Side-chain recognition between a minibinder and an Actinomyces toxin domain

The target is a restriction endonuclease fold toxin-2 domain-containing protein from Actinomyces, with this sequence: QIAKPKTAAYDYQRRVLGTDIERKLVADDGKTSIFADSVTPDGTAYTAWDAKHSGGGSKAMHEGNATSFVQDRGMAKFDENMRKYAAVIQSPGNPVSKLVIVTNTPEAQAYLTQRLQNILGADIPFEVQLTP

The starting design is a 93-residue minibinder: SEDEEDEAAVDAELSGLSVPEQIAVLQRRLARLTREFLQILKAMHVAKKRLKADPSPANQQELARLEKLNIKTAGKQHRTVVRIRAAREIQAQ

In silico complex, binder last:
């Protein structure tokens, strides 16, 4: 499924991941699913990719800068999605074994890395890559 | 202390730079610290598996060491973010 076109987030996803066609991943329970922005081969398994663009400044949610209300609501959806990725990765029936978040600012990279550690712990392989 | 020495080294690195240059230096530092944080997380993953397979005092001590290093690195990331925010406030004036 395609994200809304002509936004900074859409433009970023297209530039860094090379696709606007999302891939549906389903966990072994048959109920938990998530659309990854891209899925690529990684040896005998696959890596799921998710691009997170930050516009920066005092309202940048992915840098922890939004107002309390916006921050709580926006990050709740992010957290939910990360748990879905975890469910997929822990599913022996799904070949995706690792999650990579790609973001454009060092502030977002640091914030999202710490957020992911809190949500996923040490059990789920993940990376947060910086691509300006 | 080690933290005081680190902060003094950051101050020295920023000395004489324009605000935009200071932000760029701090952003590079933050990216480096985040890479270190991720490396520590990978090491903690290995250490947790090792401890599960062999719950010895040595394996517990290694995980504890990594947990402390993880917290220390997160502290440096936080202080770097605070510096970036302060510099951006000056720049916005």

The site comprises a target helix carrying P106, E107, Q109, A110, T113, Q114 and Q117, the loop around A122 and D123, a strand beginning at F126, and N65 in a separate loop. The binder's second helix runs along this surface, and its third helix adds mostly polar contacts. All structures and effects on binding described here are computed, not measured.

1. In this model, swapping Q to K at position 27, F to L at position 37 and M to L at position 44 appears to leave the binder far worse at binding the target. In the starting design, binder Q27 hydrogen-bonds to target E107, F37 lies against target T113, Q114 and Q117, and M44 has no stable partner. The variant cannot be placed reliably on the target. Losing the broad aromatic face of F37 may matter, but no swap can be blamed individually.

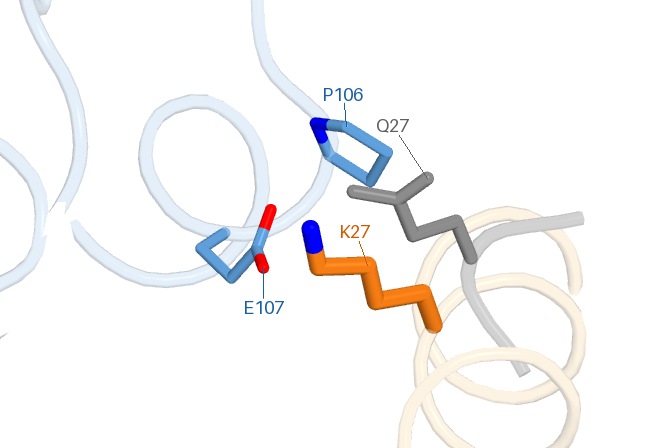
Q to K at position 27 beside target P106 and E107, with the old side chain gray, the new one orange and target residues blue. In every panel, a dashed line is a polar contact in that particular model; a bond that most other predictions lack is treated as absent in the text.

2. Swapping Q to F at position 27, A to F at position 31 and L to A at position 38 renders the binder far less potent in the prediction. Again, no dependable binding arrangement emerges. Phenylalanine cannot replace the hydrogen bond from Q27 to target E107, a ring may crowd position 31 near target P106, Q109 and L130, and alanine shortens the side chain that rested on target T113. Any of these could contribute.

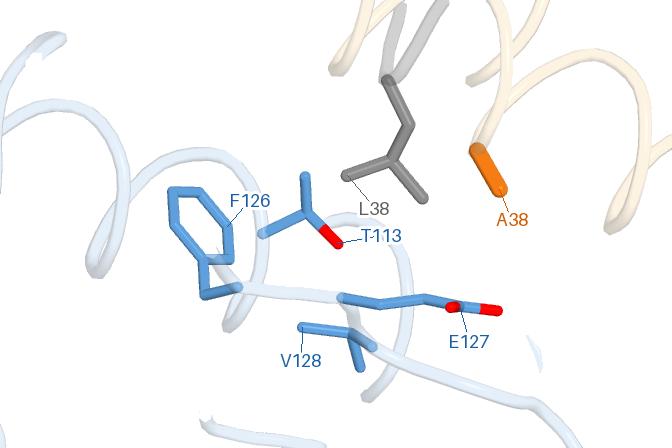
L to A at position 38, with target T113, F126, E127 and V128.

3. Q to R at position 27 versus the best design so far, still the starting one: predicted binding is stronger. Arginine keeps the packing on target P106 and E107 and turns a neutral hydrogen bond into a salt bridge with E107. This charge pairing probably outweighs the packing lost between binder T34 and target A110, and between binder I84 and target E107. R27 is carried forward.

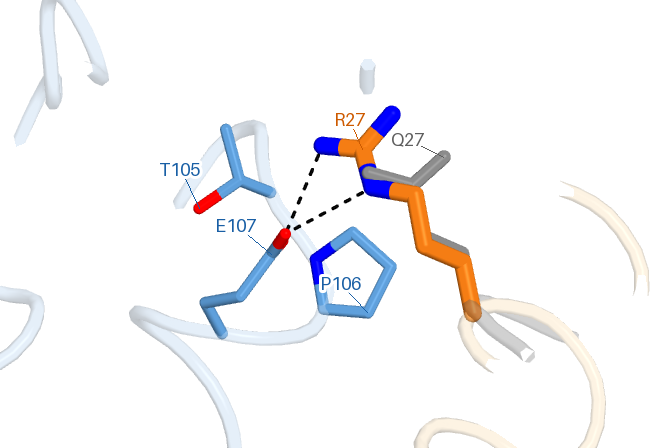
Q to R at position 27, with target T105, P106 and E107.

4. With M to Y at position 44, the predicted affinity of the binder for the target falls. Neither residue holds a steady contact, while binder K42 loses its packing on target E127 and binder K48 its packing on target A122. The ring may disturb its neighbors, although the contacts offer no direct explanation. M44 stays.

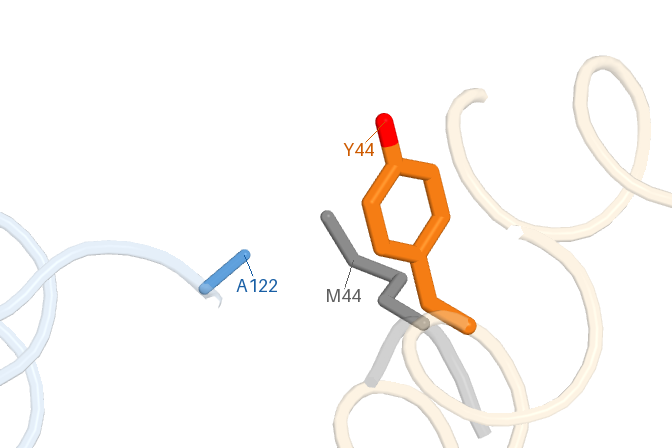
M to Y at position 44, near target A122.

5. In this model, L to H at position 41 appears to improve binding. Leucine simply packs on target Q117 and F126. Histidine retains the F126 contact, reaches A122, and hydrogen-bonds to Q117 and the backbone of I124. A ring that both packs and forms hydrogen bonds seems well suited to this partly polar spot. Nearby, binder L38 gains packing on target F126, M44 meets target A122, and K48 forms a salt bridge with target D123. H41 joins R27 in the best design so far.

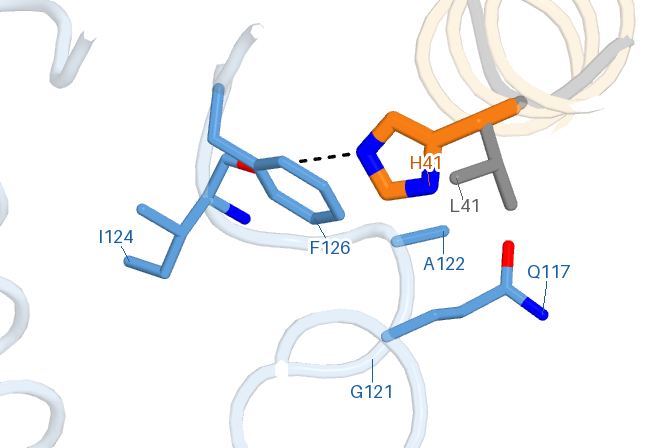
L to H at position 41, with target Q117, G121, A122, I124 and F126.

6. T to S at position 34 renders the binder neither more nor less potent, as modelled. Threonine packs on target Q109, A110 and T113, whereas serine, lacking the methyl group, keeps only Q109. Binder N70 also loses its hydrogen bond to target Q117. New packing of binder L38 on target E127 and V128 may compensate. T34 is retained.

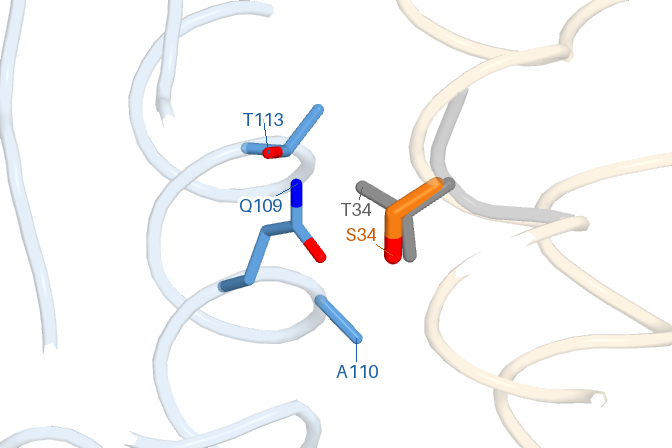
T to S at position 34, with target Q109, A110 and T113.

7. L to F at position 38 versus the best design so far: much weaker predicted binding. Leucine bridges target T113 in the helix and F126 in the strand. Phenylalanine touches F126 and E127 but loses T113. The rigid ring probably fits poorly between helix and strand, even though it is hydrophobic. L38 stays.

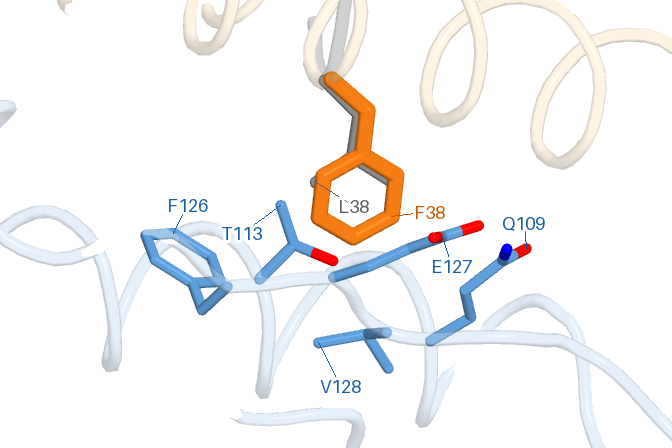
L to F at position 38, with target Q109, T113, F126, E127 and V128.

8. With T to I at position 34, I to A at position 84 and R to I at position 88, predicted affinity falls sharply. The variant finds no reliable position on the target. Before the swaps, T34 packs on the target helix, I84 only grazes target E107, and R88 forms a salt bridge with it. Removing that positive charge is a plausible cause, but the swaps cannot be separated, and none is kept.

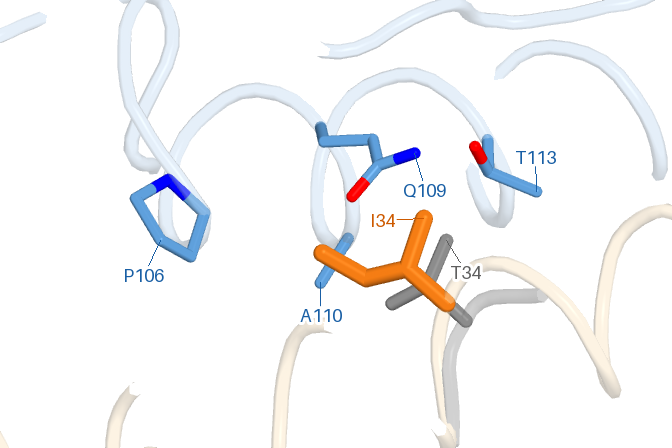
T to I at position 34, with the variant laid onto the earlier design's pose beside target P106, Q109, A110 and T113.

9. In this model, Q to Y at position 77 appears to leave the binder far worse at binding the target. Glutamine hydrogen-bonds to target Q114, and with tyrosine the complex becomes too uncertain to assign contacts. This single swap suggests that the position needs the amide's hydrogen bond, lacks room for a ring, or both. Q77 stays.

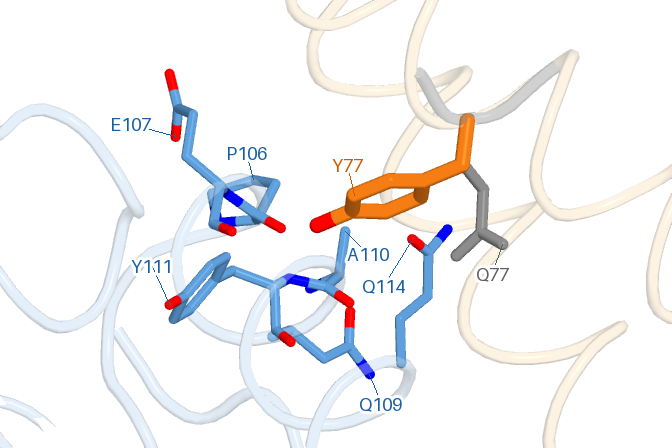
Q to Y at position 77, with the variant laid onto the earlier design's pose beside target P106, E107, Q109, A110, Y111 and Q114.

10. A to Y at position 74 leaves the binder's predicted potency about the same. Alanine scarcely reaches target Q114, whereas tyrosine packs on it, and binder L38 gains contact with target V128. There seems to be room for bulk here, but the added contact brings no clear benefit. The swap is not adopted.

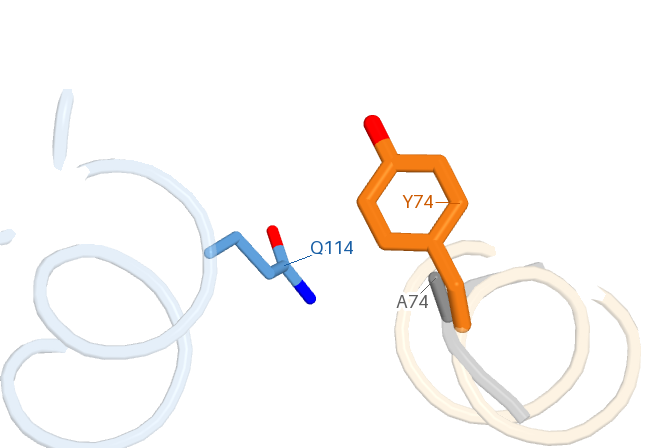
A to Y at position 74, beside target Q114.

11. K to L at position 42 versus the best design so far: roughly equivalent in the prediction. Although K42 pairs with target E127 in the starting design, it has no steady contact by this stage, and neither does leucine. Its charge therefore seems dispensable. The design keeps K42.

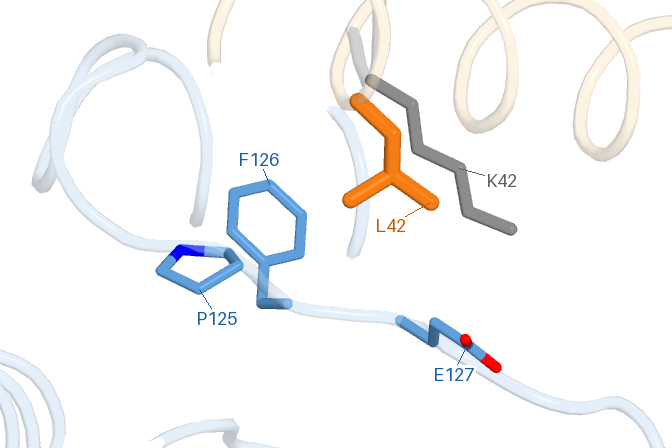
K to L at position 42, near target P125, F126 and E127.

12. With K to E at position 48, computed affinity falls. Lysine packs on target A122 and D123 and forms a salt bridge with D123. Glutamate instead puts a negative charge beside that aspartate, and repulsion is the likely cost. Binder M44 also loses target A122, and extra packing by binder H41, H45 and I84 does not make up the difference. The swap is dropped.

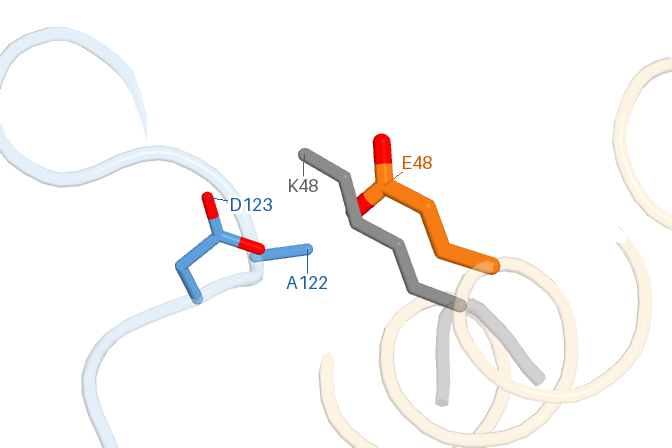
K to E at position 48, with target A122 and D123.

13. In this model, H to Y at position 45 appears to leave the binder no better or worse at binding. Histidine hydrogen-bonds to the backbone of target A122 and packs on D123 and P125. Tyrosine gives up the bond but lies along D123, I124 and P125, apparently an even trade. H45 is retained.

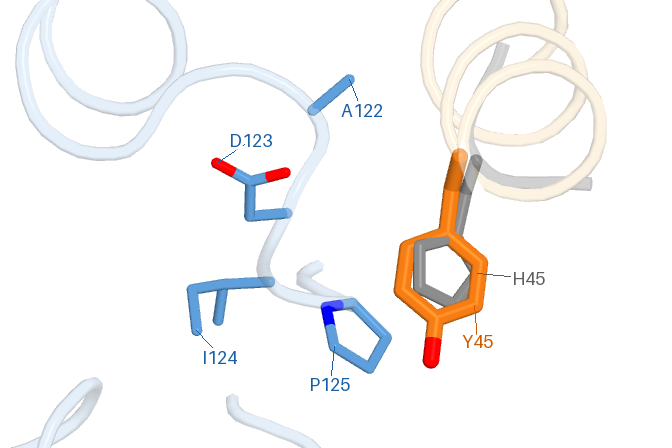
H to Y at position 45, with target A122, D123, I124 and P125.

14. K to A at position 48 renders the binder neither more nor less potent, by prediction. Alanine only brushes target A122 and D123, so the salt bridge disappears, as does the hydrogen bond from binder N70 to target Q117. The glutamate in variant 12 therefore probably suffers more from repulsion than from the missing bridge. K48 stays.

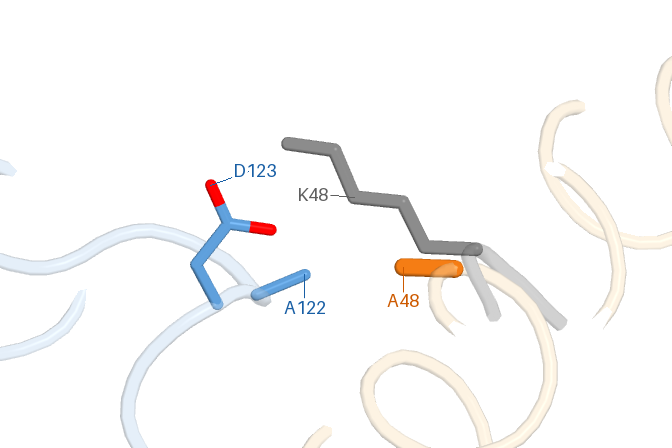
K to A at position 48, with target A122 and D123.

15. K to Y at position 48 versus the best design so far: about equal predicted binding. Tyrosine preserves the packing on target A122 and D123 without the salt bridge. Binder H41 and H45 gain hydrogen bonds to the backbone of target F126 and D123, respectively, while H45 loses packing on D123 and N70 loses its bond to target Q117. Position 48 seems to accept small and large neutral residues alike. Lysine remains.

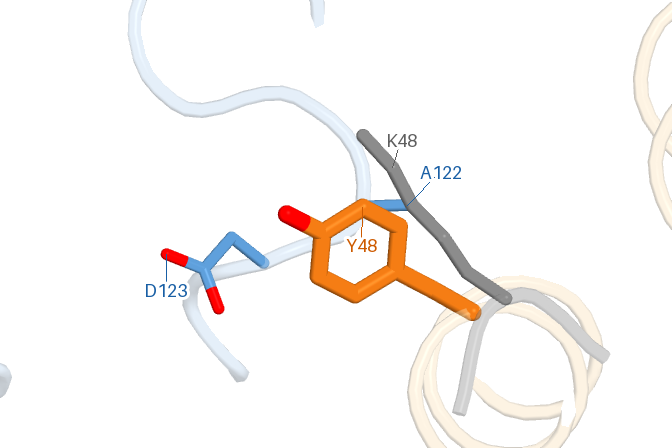
K to Y at position 48, with target A122 and D123.

16. With E to D at position 13, N to Q at position 70 and A to K at position 74, predicted affinity rises. Position 13, in the binder's first helix, has no steady target contact before or after. The longer Q70 keeps the hydrogen bond to target Q117 and adds packing, while K74 lies against target Q114, which alanine hardly reached. Elsewhere, binder L38 gains target V128, H41 bonds to the backbone of target F126, and H45 loses packing on target D123. Better coverage of the target's glutamines may explain the gain, but no swap is isolated. All three are kept.

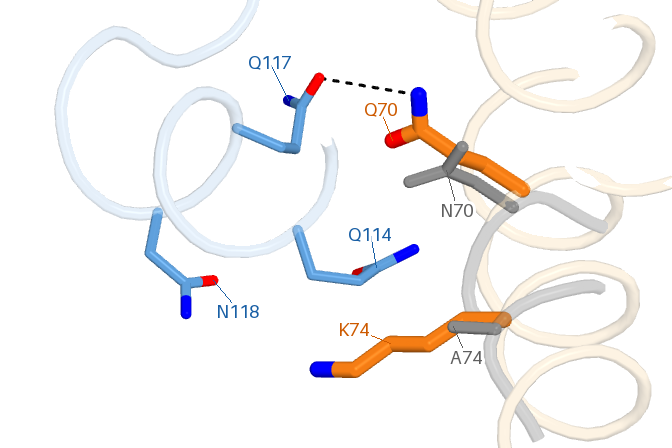
N to Q at position 70 and A to K at position 74, with target Q114, Q117 and N118.

Variant 16 is the best design overall. It differs from the start by D13, R27, H41, Q70 and K74, and is predicted to bind far better, through a confidently modelled interface.

Its sequence is: SEDEEDEAAVDADLSGLSVPEQIAVLRRRLARLTREFLQIHKAMHVAKKRLKADPSPANQQELARLEKLQIKTKGKQHRTVVRIRAAREIQAQ

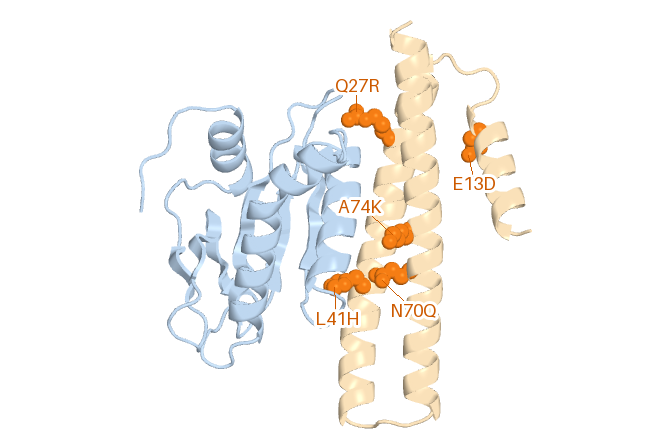
The whole final complex, with the target pale blue, the binder pale orange and side chains that differ from the start shown as orange spheres.

The predictions favor a binder with a packed center and well-matched polar groups around it. Binder L30, T34 and F37 cover the target helix, and position 38 prefers leucine to phenylalanine where that helix meets the strand. Target E107 is well served by arginine at position 27, alongside R88, while binder R85 hydrogen-bonds to target N65 and the backbone of G64. Histidine at position 41 both packs and bonds to target Q117 and exposed backbone. Target Q114 and Q117 are met by glutamine at positions 77 and 70 and lysine at 74, although the last two are supported only as part of a combined change.

Binder positions 42, 45 and 48 allow some latitude, and serine is tolerated at 34. The predictions argue against phenylalanine at 38, tyrosine at 44 or 77, and a negative charge at 48 beside target D123.